Side-chain swaps in a nanobody against a bacterial plasmid stabilization protein

The binder covers a largely helical face of a bacterial plasmid stabilization protein, where charged side chains surround a strip of hydrophobic ones and a strand runs along one edge. All structures here are computed, and each change in binding reflects how a structure prediction model rates the interface, with nothing measured.

Target sequence: MPAYKVSITSAAERDIDESVKYICRDNTAAADKWLREILDRIAFLEKFPARAPRIPEFSAVGEDYRHLVFRNHRIVFRIKGKAVIVMRVVHSARLLELDEHRE

Starting nanobody sequence: QVQLVESGGGLVQAGGSLRLSCAASGSISSIYSTGWYRQAPGKQRDFLAVIFRRGNTLYADSVKGRFTISRDNAKNTAYLQMNSLKVEDTAVYYCAAQVLSSGRSEYWGQGTQVTVSS

Predicted structure:
């Protein structure tokens, strides 16, 4: 079964940098560990990325947006052909706040 | 794939300085971050510093102010400048790269010994 090619947007890269900075305020070793683990999880999206749930509100016609939660962060990615493009990496509480404002 | 080779370790007196190098080769365009770690005998491996491809850096509290991580992109080499060395800094120092690619996300060098004498 062919593997997907995984890449990351500038926005997602900035998200990762900001999360590392946030965690580092309390524990630099924890920030390093989180970074290593999140990058490992992203790299493994090459396998079965379509098993992750779709995000209906981000999925326009012809768009395939999905997400998964890892280490209190939500990895938002798009599947396009044989590519997985990580679009955002946001703290899970931010997505819960969006659900609270659904009107 | 990425290969990392550390150099610059050795014996130094307390209060002295050393500069470690981590030369990267292979698929270097995929490197997201390069970090330095150390492991003393009988202890767990400790994080020291990391530099991201965007240029930002982080330091462990234990070395902040004494150690500086930097990178020379023309040589594909990261450096750890270690000043005001203490006997407690004696360890094997490792560099590691985190890569954004399918599959393997992490590569390590073989390590270089730093010994700080009193």
């Amino acid at each position: 079964m062919p593997a997907y090619k995984v890449s990351i947007t500038s926005a997602a890269e900035r998200d990762i940098d900001e999360s590392v900075k946030y965690i580092c305020r309390d524990n630099t070793a924890a920030a390093d560990k989180w970074l290593r683990e999140i990058l490992d999880r992203i790299a493994f999206l090459e396998k079965f990325p379509a098993r992750a749930p779709r995000i209906p509100e981000f999925s326009a016609v012809g768009e395939d947006y999905r997400h998964l939660v890892f280490r209190n962060h939500r990895i938002v990615f798009r599947i396009k052909g044989k590519a997985v493009i990580v679009m955002r990496v946001v703290h899970s509480a931010r997505l819960l706040e969006l659900d609270e404002h659904r009107e | 794939q990425v290969q990392l080779v550390e150099s610059g370790g050795g014996l130094v007196q307390a209060g002295g300085s050393l500069r470690l190098s981590c030369a990267a080769s292979g698929s270097i365009s995929s490197i997201y971050s390069t970090g330095w770690y150390r492991q003393a005998p009988g202890k767990q491996r400790d994080f020291l510093a990391v530099i991201f491809r965007r240029g930002n850096t982080l330091y462990a509290d234990s070395v902040k102010g004494r150690f500086t991580i930097s990178r020379d992109n023309a040589k594909n080499t990261a450096y750890l400048q270690m000043n005001s060395l203490k006997v407690e800094d004696t360890a094997v120092y490792y560099c590691a790269a985190q890569v954004l690619s399918s599959g393997r996300s992490e590569y390590w060098g073989q390590g270089t010994q730093v010994t700080v004498s009193s």

Residues are numbered sequentially along each chain, without an antibody numbering scheme. Swaps are always in the binder, and the residues they contact belong to the target. Each variant is built on and compared with the parent, the best design so far.

The first variant is R53N/N56K/S102E. In CDR2, R53 forms a salt bridge with E13 and N56 grazes D17; in CDR3, S102 hydrogen-bonds to the backbone of Y4 and V6 and rests on E46. Introducing these swaps decreases predicted affinity. N53 finds no stable partner, K56 lies near the positive K21, and E102 only brushes the negative E46. Lost bonds and like-charge repulsion could both contribute.

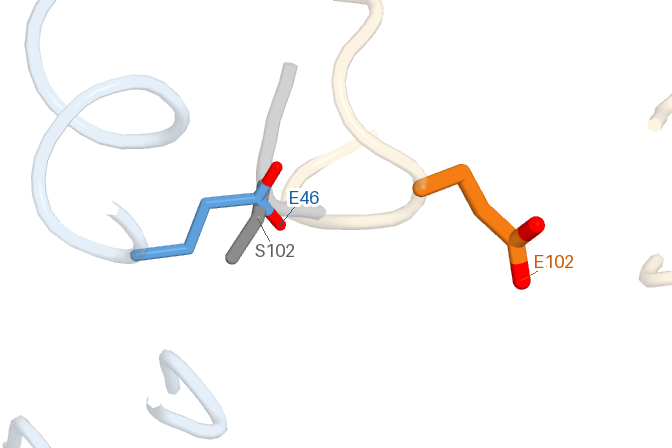
S102E beside target E46, with the old binder laid onto the new pose, the old side chain in gray, the new one in orange and target residues in blue. These views use one predicted model apiece and draw its polar contacts as dashes; the description keeps to bonds found in a majority of the models.

Y32V/S33L/S101W alters Y32 of CDR1, which lies against E13, I16, L35 and L39 and hydrogen-bonds to D17, along with S33 and S101, which skim L35 and A43, respectively. Predicted affinity goes down. V32 reaches only L39, L33 meets L35 and L39, and W101 has no lasting contact. The added leucine probably cannot replace the broad coverage of the tyrosine ring.

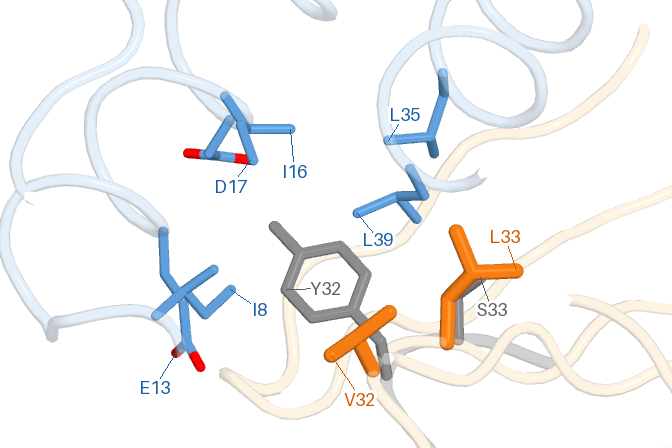
Y32V and S33L with target I8, E13, I16, D17, L35 and L39.

In F52L/Q98H/S102A, the outgoing F52 covers V20 and L35, Q98 lies along R36 and L39, and S102 bonds to the strand backbone. The combination renders the binder more potent in the prediction and becomes the parent. L52 keeps L35, H98 keeps R36 and L39, A102 rests on E46, and binder L58 gains A31. The serine's hydrogen bonds appear dispensable, but the contacts do not explain the gain.

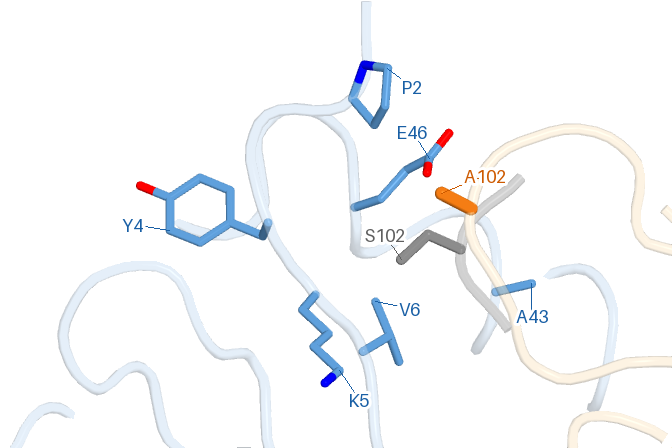
S102A with target Y4, V6, A43 and E46.

S101T/S105T adds a methyl group to each of two CDR3 serines: S101, just touching A43, and S105, hydrogen-bonded to D40. Our model estimates that the pair boosts binding, and both swaps are carried forward. T105 retains its bond, T101 grazes A43 and E46, and the backbone bond to E46 passes from binder G103 to A102. Branched threonines may steady the loop while preserving its hydroxyl groups.

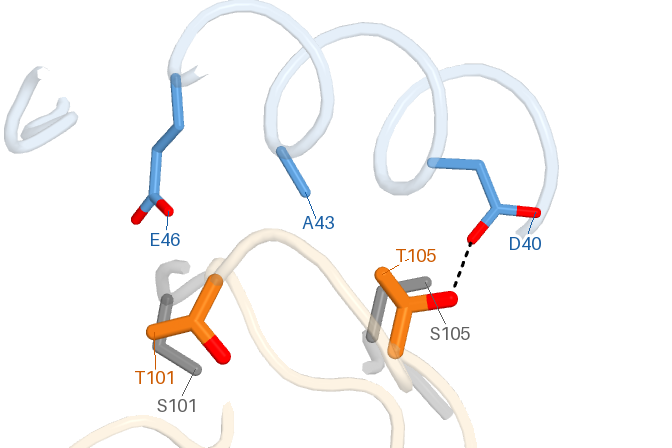
S105T and S101T with target D40, A43 and E46.

H98V/T101S changes H98, which in the current parent lies against R36 and L39 and hydrogen-bonds to D40 and the R36 backbone, and T101, in light contact with A43 and E46. For this variant, the computed strength of binding shrinks. V98 preserves the packing but cannot form those bonds, a plausible cause, although the return to S101 may also matter.

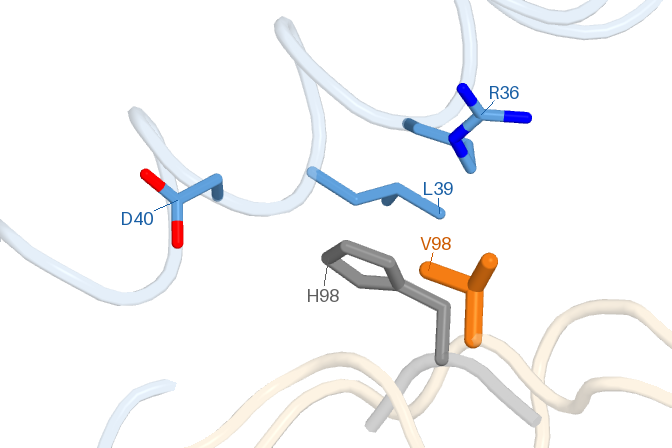
H98V with target R36, L39 and D40.

Y32R/R53K/L100R replaces Y32, now against I8, E13, I16 and L39; R53, paired with E13; and L100 of CDR3, against I8, L39 and I42. Introducing these swaps lowers predicted affinity. R32 and K53 both form salt bridges with E13, but R32 loses I16 and R100 has no settled contact. Extra charge pairing seems a poor trade for covering this hydrophobic patch.

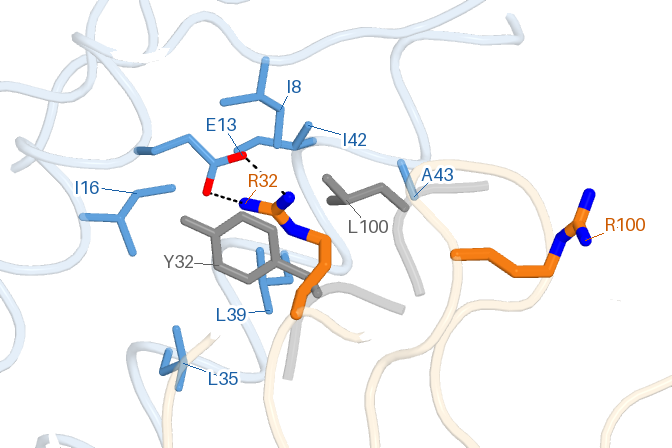
Y32R and L100R with target I8, E13, I16, L39 and I42.

L100N/T105R exchanges the same leucine on I8, L39 and I42 and the threonine bonded to D40. Predicted affinity falls sharply. N100 retains only I8, while R105 lies across D40, A43 and F44 without forming a salt bridge, and binder A102 loses its backbone bond to E46. A polar amide on a nonpolar patch and a long side chain replacing a short donor may together unseat CDR3.

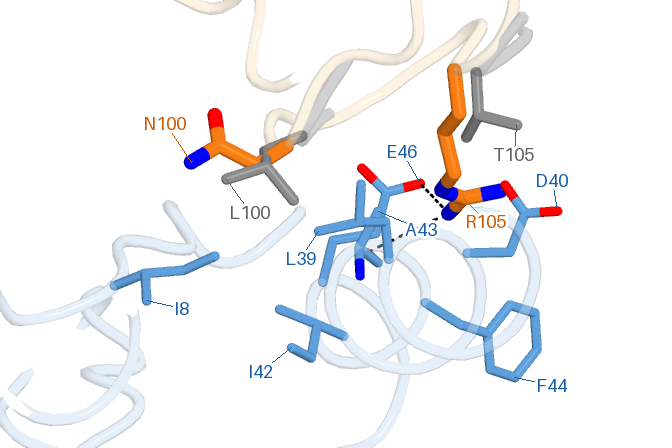
L100N and T105R with target I8, L39, D40, I42, A43 and F44.

Y32F/R53N removes the hydroxyl from the ring covering I8, E13, I16 and L39, and the arginine paired with E13. This renders the binder less potent in the model. F32 keeps its neighbors except I8, and N53 again has no stable partner. Binder R54 takes up a bridge to E13, apparently without compensating, though the cost cannot be divided between the swaps.

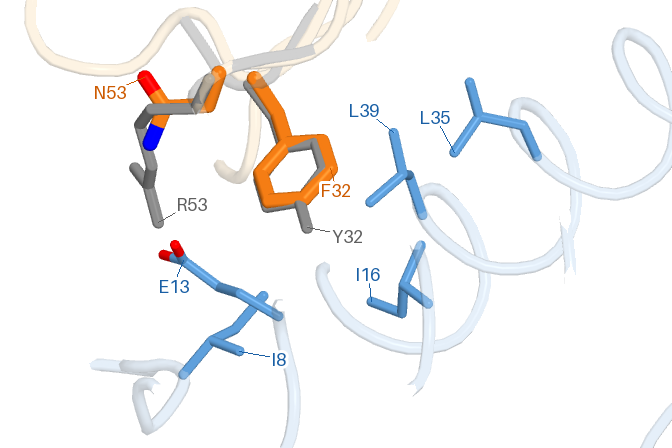
Y32F and R53N with target I8, E13, I16 and L39.

In the parent of R54M/E106I, R54 of CDR2 forms a salt bridge with D17 and lies along E13 and the like-charged R14, while E106 of CDR3 only grazes R36. Our model estimates that the swaps greatly diminish binding. M54 still meets E13 and R14 and I106 still grazes R36, so the likely loss is electrostatic: neither can pair with an opposite charge.

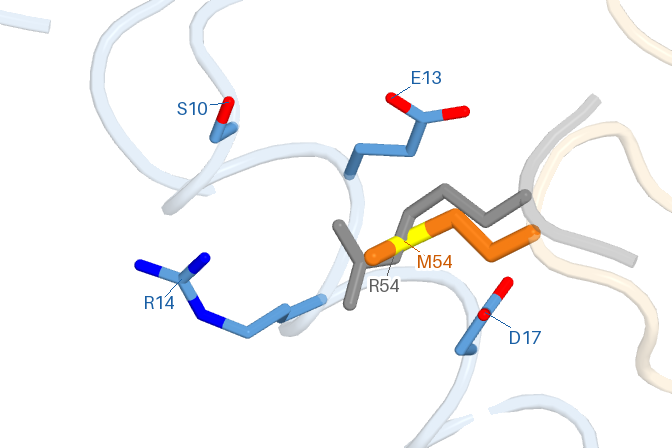
R54M with target E13, R14 and D17.

S33A/T105H removes a serine that skims L35 and L39 and the threonine bonded to D40. For this variant, binding is predicted to weaken. A33 sits much as serine did, whereas H105 rests on A43 and gives up the bond. That loss is the more visible explanation, even though binder H98 gains further contact with D40.

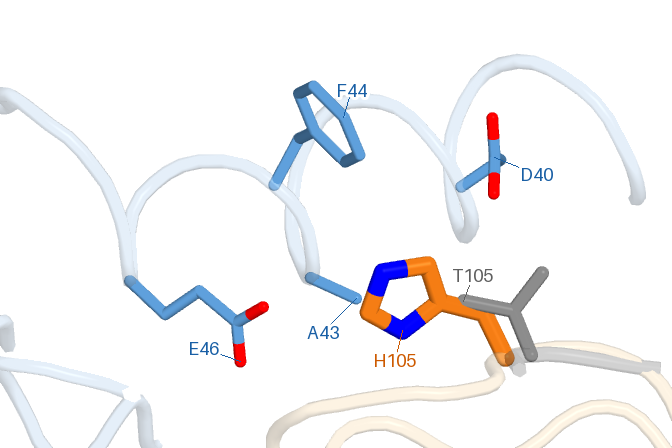
T105H with target D40, A43, F44 and E46.

L52H/E106D changes the leucine on L35 and shortens the glutamate near R36. Introducing the pair markedly decreases predicted affinity. H52 stays on L35, D106 loses touch with the target, and binder V50, R54 and N56 each shed contact. A polar ring may suit the leucine surface poorly, and aspartate may be too short to approach R36.

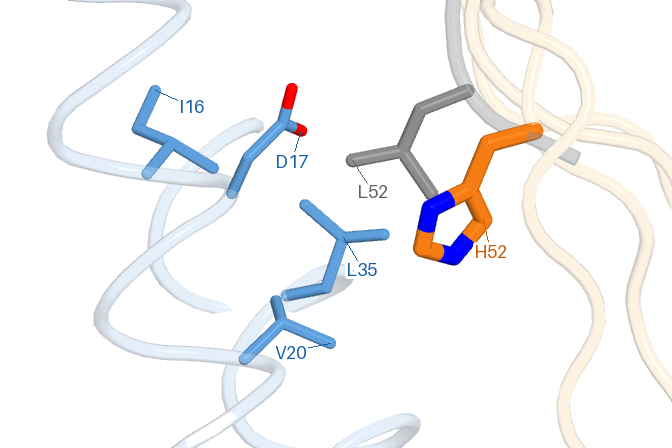
L52H with target I16, D17, V20 and L35.

I28T/H98Q alters I28 of CDR1, which has no regular target contact, and H98, bonded to D40 and the R36 backbone. Predicted affinity drops. Binder T28 likewise stays clear of the target, and Q98 lies on R36 and L39 without either bond. Position 98 is therefore the likelier cause, perhaps because the rigid imidazole places its polar atoms better than a flexible amide.

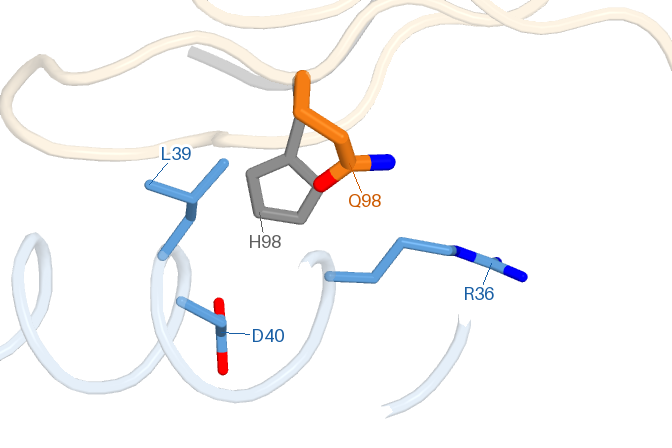
H98Q with target R36, L39 and D40.

S33Y/R54Q replaces the serine at the edge of L35 and L39 and the arginine bridging to D17. It renders the binder much less potent, according to the model. Y33 packs against both leucines and Q54 hydrogen-bonds to E13, but the D17 bridge disappears, as does the bond from binder H98 to the R36 backbone. A neutral donor seems unable to stand in for arginine, and the tyrosine may crowd its neighbors.

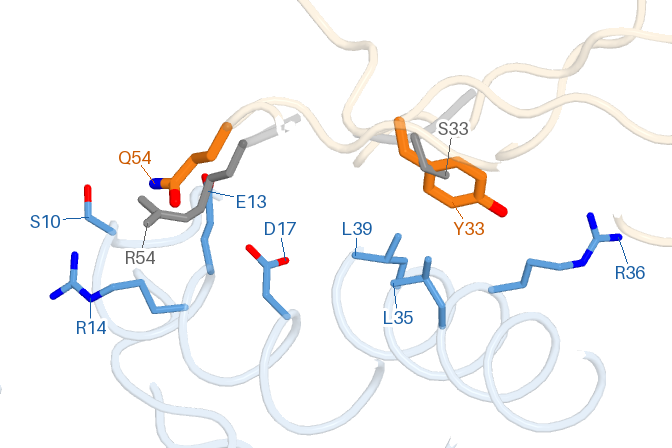
R54Q and S33Y with target E13, R14, D17, L35 and L39.

Y32E/S33D/A102V changes the ring over I8, E13, I16 and L39, the serine beside L35 and L39, and the alanine that rests on E46 and bonds to it through the backbone. Our model estimates a steep loss of binding. E32 keeps L39 but sits near the like-charged E13, D33 meets L35, and V102 disengages. Carboxylates are probably costly to bury against leucines, and repulsion from E13 would add to that cost.

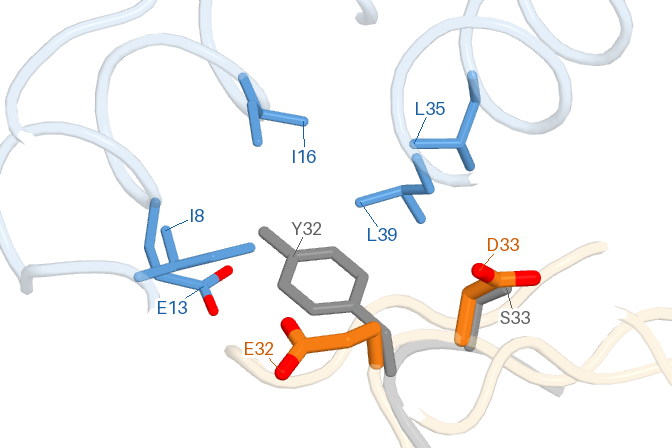
Y32E and S33D with target I8, E13, I16, L35 and L39.

L52N/T101M replaces the leucine against L35 and the threonine brushing A43 and E46. For this variant, the modelled strength of binding declines. N52 leaves L35 to hydrogen-bond with D17, M101 remains peripheral, and binder Y32 loses I8 and I16. The new polar contact apparently does not repay the lost hydrophobic packing.

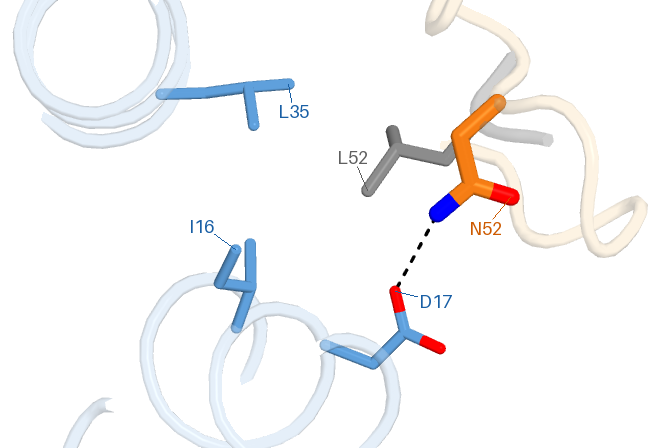
L52N with target I16, D17 and L35.

S33L/E106T changes two lightly engaged residues, S33 by L35 and L39 and E106 by R36. Introducing them reduces predicted affinity substantially. L33 contacts both leucines and T106 hydrogen-bonds to R36, yet binder Y32 loses I16, H98 no longer packs against R36, and L100 loses L39. Bulk at 33 may displace these neighbors. Every swap so far at 106 also accompanies a large drop, suggesting that glutamate matters more than its faint contact implies.

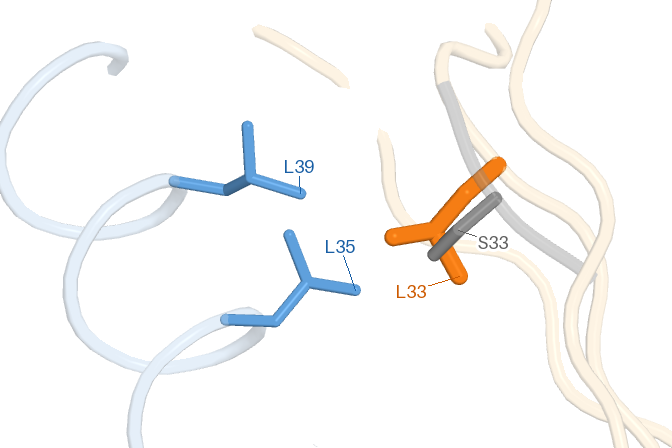
S33L with target L35 and L39.

V50M/R54Y/L58V lies wholly in CDR2, where V50 touches L35, R54 bridges to D17, and L58 spans target V20, C24, T28, A31 and D32. Predicted affinity goes down steeply. M50 meets D32 and L35, Y54 hydrogen-bonds to E13 without the D17 bridge, and V58 reaches only C24 and T28. The missing charge fits the other results at 54, and thinner packing at 58 may compound it.

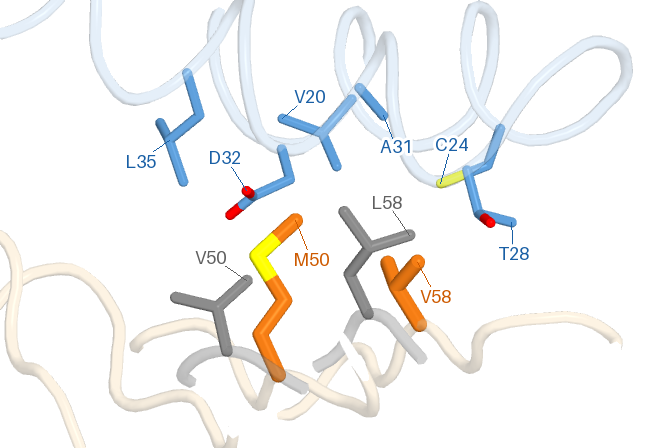
L58V and V50M with target V20, C24, T28, A31, D32 and L35.

N56V/L58F exchanges N56, which rests on D17, and L58, on the same patch from V20 to D32. The pair renders the binder more potent by the model's estimate and is kept. V56 lies against D17 and K21, while F58 covers V20, C24, A31, D32 and L35. Binder F47 gains A29, and the backbone of binder Y59 bonds to target T28. The larger ring likely fills this mostly nonpolar surface better, though V56 may share the credit.

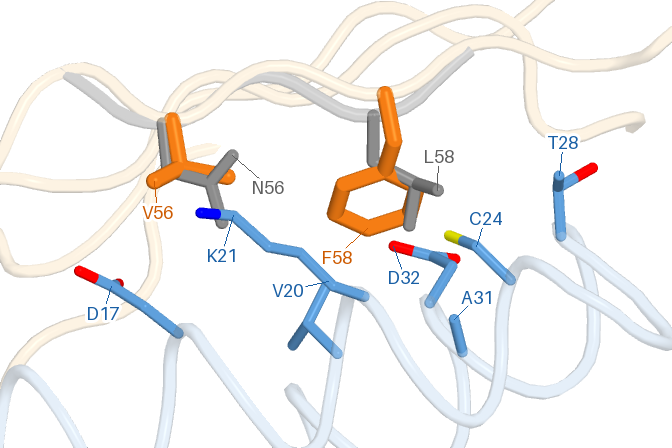
L58F and N56V with target D17, V20, K21, C24, A31 and D32.

The best design overall is this last variant, which carries F52L/N56V/L58F/Q98H/S101T/S102A/S105T. It is predicted to bind far better than the starting nanobody, and the model is confident in its interface.

Final sequence: QVQLVESGGGLVQAGGSLRLSCAASGSISSIYSTGWYRQAPGKQRDFLAVILRRGVTFYADSVKGRFTISRDNAKNTAYLQMNSLKVEDTAVYYCAAHVLTAGRTEYWGQGTQVTVSS

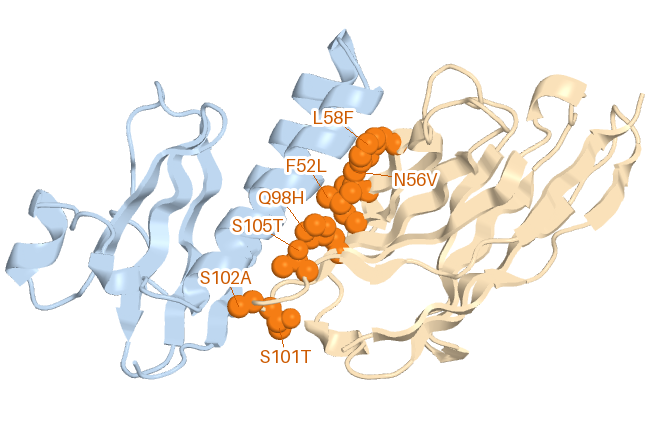
The final complex, with the target in pale blue, the binder in pale orange and side chains that differ from the start as orange spheres.

Because every variant combines swaps, preferences at single positions remain inferences. Over the target's hydrophobic strip, the predictions favor largely nonpolar binder side chains: Y32 on I8, I16 and L39, L100 on L39 and I42, L52 on L35, and F58 from V20 to L35, with V56 alongside. The unvaried framework residues Y37 and F47 cover target D32.

Around that strip, they favor complementary charges and well-placed hydrogen bonds. Binder R53 pairs with E13, R54 with D17 and, in the final model, E106 with R36. Binder H98 and T105 both bond to D40, while the compact T101 and A102 suit the edge near A43 and E46.

The predictions argue against polar or charged replacements at binder positions 52 and 100, giving up tyrosine at 32 or serine at 33, removing the charge at 54, replacing glutamate at 106, and bulky residues at 105. They also disfavor placing like charges beside target E13, K21 or E46, and adding contacts at the expense of the central hydrophobic packing.